Designing a minibinder against a Comamonas DUF3168 domain-containing protein

Sequence of the target, a DUF3168 domain-containing protein: MEAILESTLKAICSRTFVTVAPSGTQTPFVVWQQTGGRDVSSWDNLPTKRHARVQISVWASTAMQAANIRAQIESTLRPQRSILCRPSAAHHMTYEPDTKLHGVQQVWEIWS

Sequence of the starting binder: SVMERLRRLLFAGLEFINDFLQERDPDKYDEALDVLEEFLKDTAQEALENGFDVREAIRRAERRYRRDLRRELGGFYDEFMRGFRRALRRAN

Co-folded model of the target and the binder:
């Protein structure tokens, strides 16, 4: 699951990191972090083992670039067959004035 | 195989549940998701046990979960059940 998600994101944006990007990372970059999820071990006789809630954040020097990368992520994740990926909420756009970065963040539900 | 068939039902159900809830108030998403996933799990278990008669599996699971489903879905109960039946039957 994590390997498929990470490889998918890296194919879209090579600067993809778990939890936090290194200081000084050039834009654009993607950060993903599991924010929740359930071990569905009570489903042991069923072929779905894990559920994860994952925040995916895109940081860019312009809002349009961040939005375009988020759109690419969605179009790549939704048709995945080996894992089920669906957004749990609308994406949220933000701006970090100290770093002058535009962010687009969205929470995804992922089953494997 | 049997496991591939179960996976198709589970993923179809999860896909429907998530799309259905995404069109609703985000504050209710977490509260409803657990109940709807347990309902789907129970439906899949029934289907496994009854030779993938999905219509009957849903009927049995609905009987056990009706109170919880009505609590979480309220006025959307009938719309949910129609879509859920359609999604699982198409995946079966």
């Amino acid at each position: 699951m994590e390997a498929i998600l990470e490889s998918t994101l890296k194919a879209i944006c090579s600067r993809t990191f778990v939890t936090v990007a290194p200081s000084g990372t050039q834009t654009p970059f993607v950060v993903w972090q599991q924010t929740g999820g359930r071990d569905v071990s009570s489903w042991d006789n069923l072929p779905t083992k894990r559920h994860a809630r994952v925040q995916i954040s895109v940081w860019a020097s312009t809002a349009m670039q961040a939005a375009n990368i988020r759109a690419q992520i969605e179009s790549t994740l939704r048709p995945q067959r080996s894992i089920l990926c669906r957004p749990s909420a609308a994406h949220h756009m933000t701006y970090e004035p100290d770093t002058k970065l535009h962010g687009v963040q969205q929470v995804w539900e992922i089953w494997s | 195989s049997v496991m591939e068939r179960l996976r198709r039902l589970l993923f179809a159900g999860l896909e429907f549940i998530n799309d259905f809830l995404q069109e609703r108030d985000p504050d209710k998403y977490d509260e409803a998701l657990d109940v709807l996933e347990e309902f789907l799990k129970d439906t899949a278990q029934e289907a496994l046990e009854n030779g993938f008669d999905v219509r009957e599996a849903i009927r049995r699971a609905e009987r056990r979960y009706r109170r919880d489903l009505r609590r979480e879905l309220g006025g959307f109960y009938d719309e949910f059940m129609r879509g859920f039946r359609r999604a699982l039957r198409r995946a079966n």

Every structure and binding outcome here is computed, and none has been measured.

1. Would D30E, in the binder's second helix, be expected to hurt how it sticks to the target? Result: No, no real effect is predicted. The starting design has no reliable placement on the target. In the mutant, the longer E30 rests against target R53, without evident benefit. The starting design remains the current lead.

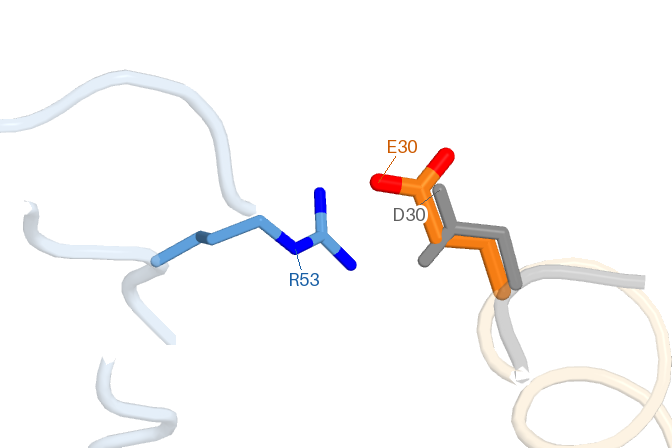
D30E beside target R53, with the old side chain gray, the new one orange and target residues blue. In every panel, a dashed line is a polar contact in that particular model; a bond that most other predictions lack is treated as absent in the text.

2. Imagine a mutant differing from the current lead only by L10I in the first helix and E37D in the second. How would its predicted affinity compare? Result: Roughly unchanged in the model. Binder I10 lies against target L46 and P47, and binder D37 forms a salt bridge with target R38. Both mutations preserve side-chain chemistry, and neither is kept.

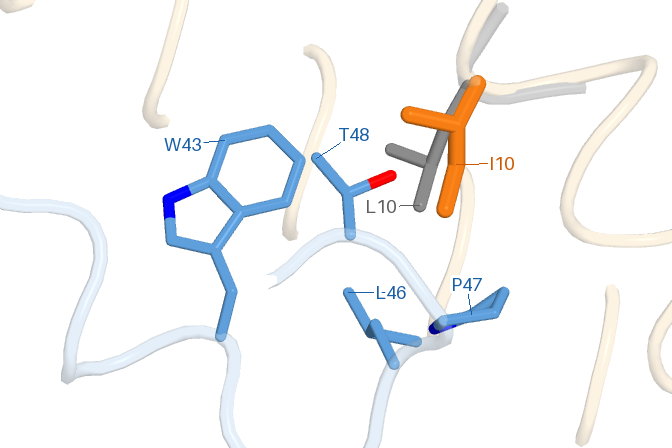
L10I beside target W43, L46, P47 and T48.

3. Do D30F and L33Y, both in the second helix, weaken or strengthen predicted binding? Result: They are predicted to weaken it. The pair adds two aromatic rings and removes a negative charge, but neither design can be placed reliably, so contacts cannot explain the decline. Both mutations are dropped.

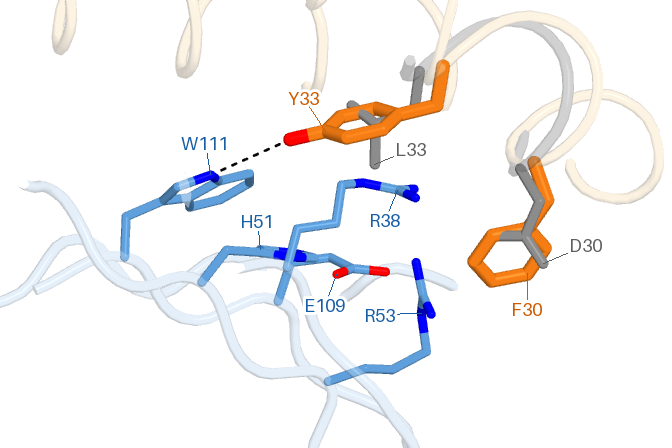
D30F and L33Y with target R38, H51, R53, E109 and W111.

4. Is the first-helix mutant R7V expected to bind worse? Result: No, it is predicted to bind better. The binder now has a defined placement, with V7 against target P47. Valine's small nonpolar side chain plausibly suits the proline ring, though without a reliable earlier structure the cause is uncertain. This mutant becomes the current lead.

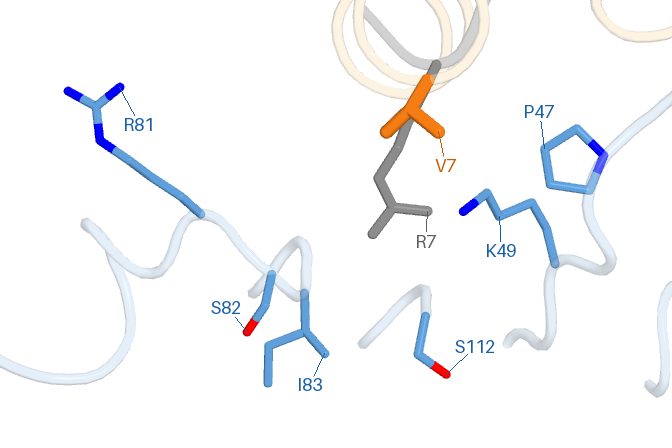
R7V with target P47, K49, R81, S82, I83 and S112.

5. Would D19E, in the first helix, compromise the binder's modelled hold? Result: Yes, the predicted loss is large. Binder D19 only grazes target R86, yet adding one methylene group leaves the binder without a dependable placement. So faint a contact does not explain so large an effect. D19 stays.

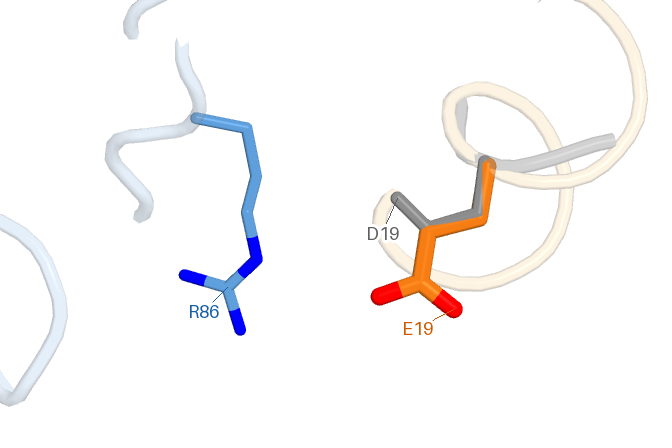
D19E near target R86, with the mutant laid onto the earlier design's pose.

6. Would Q22Y in the first helix and E37L in the second hurt predicted binding? Result: No, they are expected to help. Binder Q22 touches target S88, whereas Y22 also reaches target A89 and hydrogen-bonds to the backbone of A90. Binder position 37 trades a salt bridge with target R38 for nonpolar contact with target W43. Elsewhere, binder N18 gains a hydrogen bond to the target P87 backbone, the binder's D30 backbone gains one to target R38, and binder Y29 meets target S88, while binder N18 and L33 leave target W111. Broader packing may explain the gain, but neither mutation can be credited alone. Both enter the current lead.

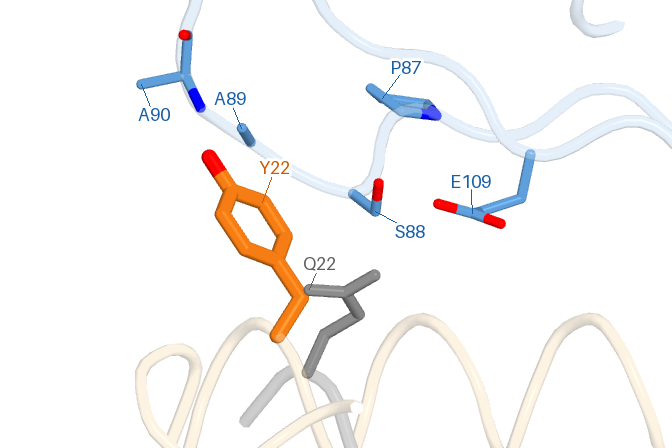
Q22Y with target P87, S88, A89, A90 and E109.

7. Imagine this new lead with only D30E added, in the second helix. How would its modelled affinity compare? Result: Comparable affinity is predicted. Either acid forms salt bridges with target R38 and R53 and a backbone hydrogen bond to R38. The longer glutamate also approaches the like-charged target E109, so its extra reach seems to offer nothing. D30 stays.

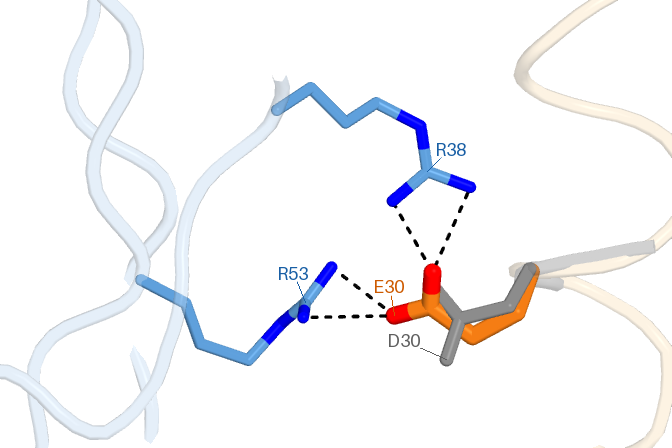
D30E with target R38 and R53.

8. Does L33I, in the second helix, weaken or strengthen computed binding? Result: Neither, the prediction is steady. Leucine and isoleucine are equally sized and nonpolar, and both lean on target R38. The backbone hydrogen bond from binder D30 to that arginine disappears at no apparent cost. The mutation is not kept.

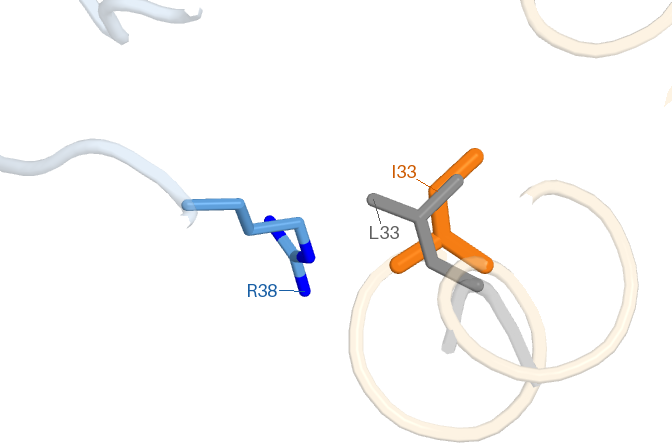
L33I beside target R38.

9. Is a mutant carrying L37A and K41L, both in the second helix, expected to bind worse? Result: Yes, it is predicted to bind far worse. In the current lead, L37 and K41 both press against target W43, and K41 hydrogen-bonds to the side chain and backbone of target S42. The mutant has no trustworthy placement. Alanine offers less packing surface and leucine's side chain cannot hydrogen-bond, so either mutation could be responsible. Both are discarded.

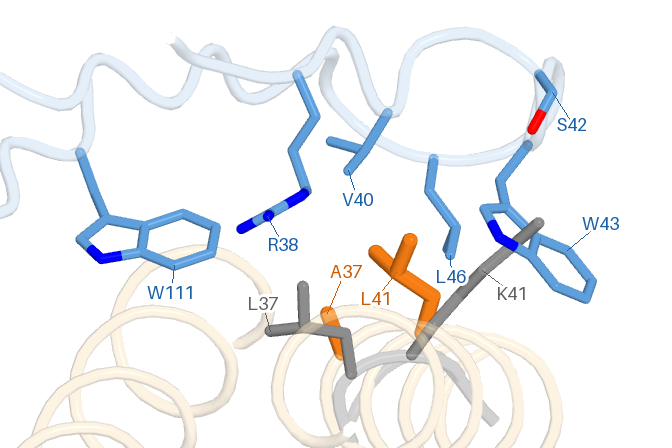
L37A and K41L with target R38, V40, S42, W43, L46 and W111.

10. Would L10F, in the first helix, compromise the predicted hold? Result: Yes, severely, according to the model. Binder L10 nestles among target W43, L46 and P47, and with phenylalanine no convincing complex emerges. The site is nonpolar, but a larger, rigid ring probably does not fit it. L10 stays.

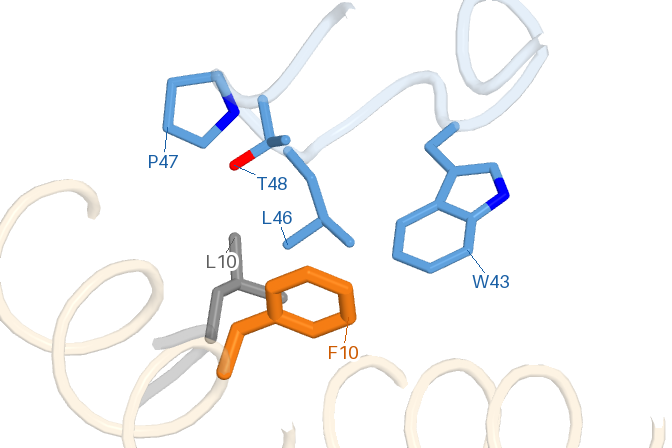
L10F with target W43, L46, P47 and T48.

11. Would V7I, in the first helix, be expected to hurt how the binder sticks? Result: No, it is predicted to make little difference. Both branched side chains touch target P47, and isoleucine's extra carbon finds no new partner. The current lead is unchanged.

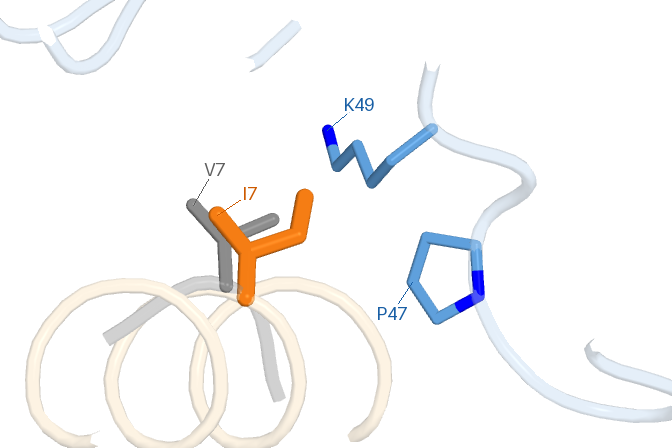
V7I near target P47 and K49.

12. Imagine changing the current lead only by K41M, in the second helix. How would its predicted affinity compare? Result: Much lower in the model. Methionine keeps the contact with target W43 and adds target L46, but gives up lysine's hydrogen bonds to target S42. Binder E15 also loses target L84, binder A44 loses target L46, and the salt bridge from binder D19 to target R86 breaks. Lysine's polar tip may help position the whole binder. K41 stays.

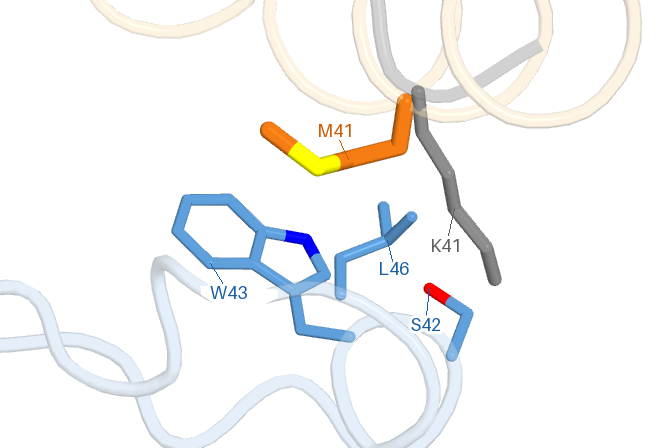
K41M with target S42, W43 and L46.

13. Does N18Y, in the first helix, weaken or strengthen modelled binding? Result: It is predicted to strengthen it. Binder N18 touches target R86 and hydrogen-bonds to the target P87 backbone. Tyrosine instead spans target R86, E109 and W111, hydrogen-bonding to W111, so a broad ring with a polar tip appears to suit this mixed surface. Binder D19 gains a salt bridge with target R78, and binder L10 and Y22 reach target T48 and P87, respectively. In exchange, binder E15 leaves target L84, binder Y29 leaves target E109, and Y22 loses its hydrogen bond to target A90. N18Y joins the current lead.

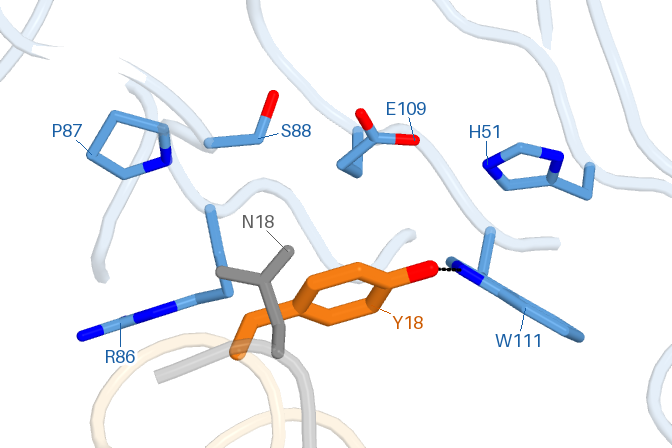
N18Y with target H51, R86, P87, S88, E109 and W111.

14. Is the M3Q mutant, altered near the start of the first helix, expected to bind worse? Result: No, it is predicted to bind about equally. Binder M3 rests on target P47, which glutamine only brushes, suggesting that this contact contributes little. M3 is retained.

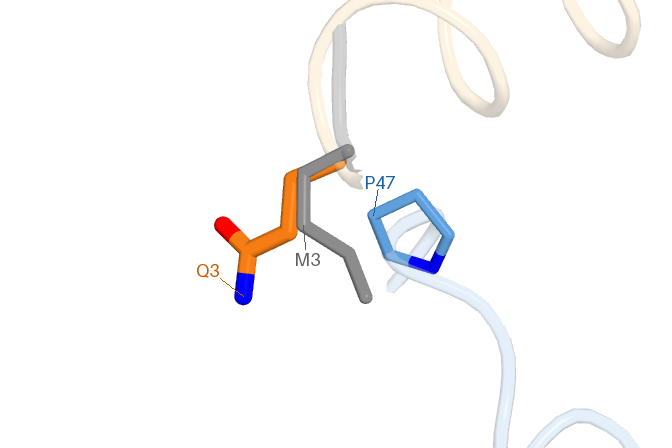
M3Q beside target P47.

15. Would V7R in the first helix, with D25R in the following loop, compromise the computed hold? Result: No, the hold is predicted to tighten. The restored R7 keeps contact with target P47 and adds a hydrogen bond to the target S82 backbone, while binder F11 gains target W111 and S112. Binder position 25 has no lasting target contact before or after. Valine was favored over arginine in the starting design, so the altered interface may now suit R7, or the loop's charge reversal may contribute. The two effects cannot be separated, and both mutations enter the current lead.

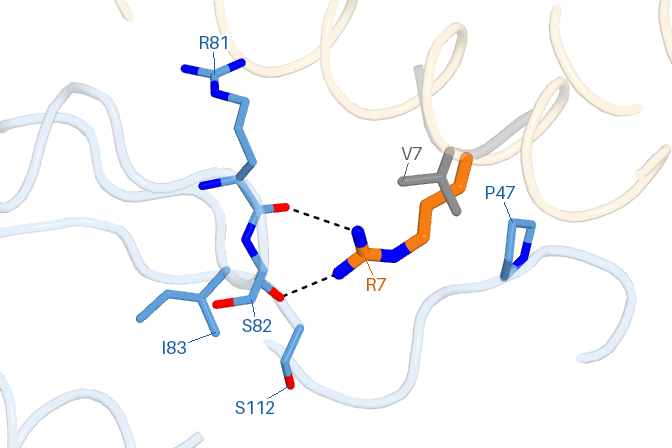
V7R with target P47, R81, S82, I83 and S112.

16. Would L48H, in the second helix, hurt predicted binding? Result: No, no real effect is expected. Leucine and histidine each just skim target N45, which probably leaves their different chemistry little chance to matter. The mutation is not kept.

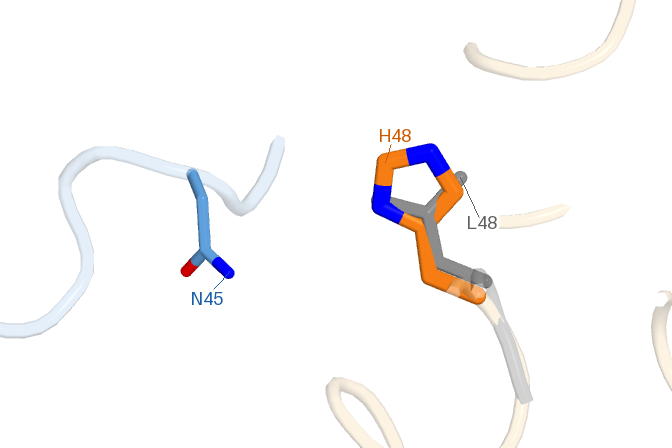
L48H near target N45.

17. Imagine the current lead with only K41I added, in the second helix. How would its computed affinity compare? Result: Lower affinity is predicted. Isoleucine contacts target W43 and L46 but cannot make lysine's hydrogen bond to target S42. Binder L10 also loses target W43, and binder A44 loses target L46. As with methionine, nonpolar contact seems a poor substitute for that bond. K41 stays.

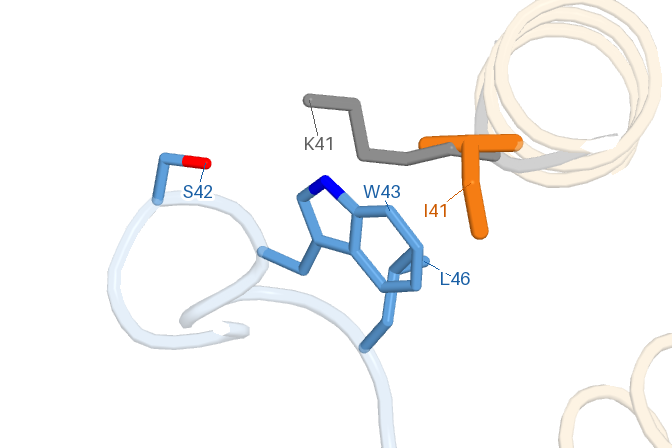
K41I with target S42, W43 and L46.

18. Do R7Q in the first helix and Y29V in the second weaken or strengthen predicted binding? Result: They weaken it in the model. Binder Q7 still touches target P47 but lacks the hydrogen bond to target S82. Binder Y29 lies against target S88 and E109 and hydrogen-bonds to E109, whereas valine scarcely reaches S88. Binder F11 loses target W111 and S112, and binder Y22 loses target P87. A salt bridge from binder D30 to target R53 and contact between binder L33 and target R38 appear, but apparently do not compensate. Either shortened side chain could be responsible, and neither is kept.

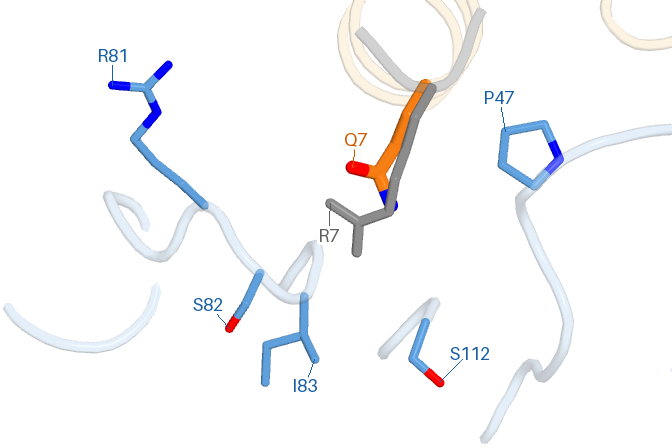
R7Q with target P47, R81, S82, I83 and S112.

19. Is a mutant with L10R and Y22L, both in the first helix, expected to bind worse? Result: Yes, it is predicted to bind far worse. Binder position 10 keeps target W43 but exchanges L46 and P47 for K49 and W111, putting a positive charge beside a target lysine. Binder position 22 keeps target P87 but loses A89 and A90. Binder R7 leaves target P47, and binder F11 shifts from target W111 and S112 to R81, although binder Y18 gains target L84 and a hydrogen bond to target E109. Charge repulsion and lost packing are both plausible causes. Both mutations are discarded.

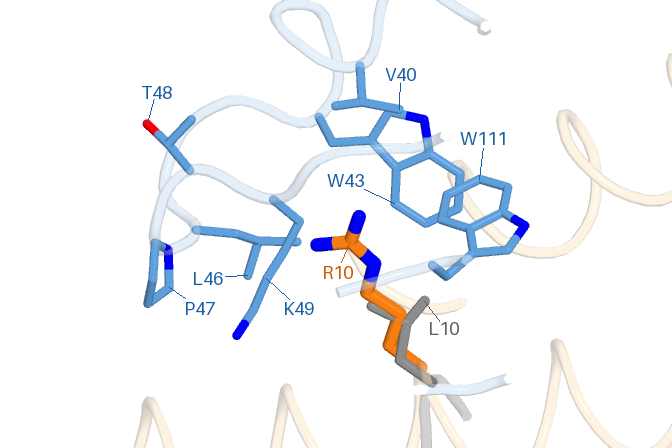
L10R with target V40, W43, L46, P47, T48, K49 and W111.

The best design overall is mutant 15, which is predicted to bind far better than the start and has a confidently modelled interface. It carries N18Y, Q22Y, D25R and E37L, with position 7 back at its original arginine.

Final sequence: SVMERLRRLLFAGLEFIYDFLYERRPDKYDEALDVLLEFLKDTAQEALENGFDVREAIRRAERRYRRDLRRELGGFYDEFMRGFRRALRRAN

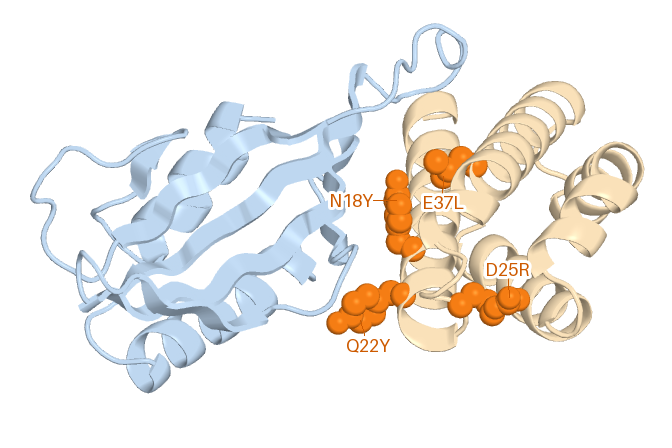
The whole final complex, with the target pale blue, the binder pale orange and side chains that differ from the start as orange spheres.

The predictions favor two binder helices that present nonpolar side chains bordered by specific polar contacts. On the first, leucine at position 10 fits target W43, L46 and P47, while binder F11 and L14 cover target L84 and W111. Tyrosine at binder position 18, supported by a single mutation, spans target R86, E109 and W111. Binder E15 and D19 supply negative charge for target R86, with D19 also pairing with target R78. Binder position 7 meets target P47, and can be valine or isoleucine or, alongside D25R, arginine.

On the second helix, the predictions favor lysine at position 41, which both touches target W43 and hydrogen-bonds to target S42. Binder Y29 hydrogen-bonds to target E109, and binder D34 pairs with target R38. Leucine at binder position 37, against target W43, is favored jointly with tyrosine at 22, against target P87, A89 and A90.

The predictions disfavor nonpolar replacements for binder K41, phenylalanine at 10 and a longer acid at 19. They also disfavor L10R with Y22L, R7Q with Y29V, and D30F with L33Y, though only as pairs. D30E, L33I, M3Q and L48H leave predicted binding about the same.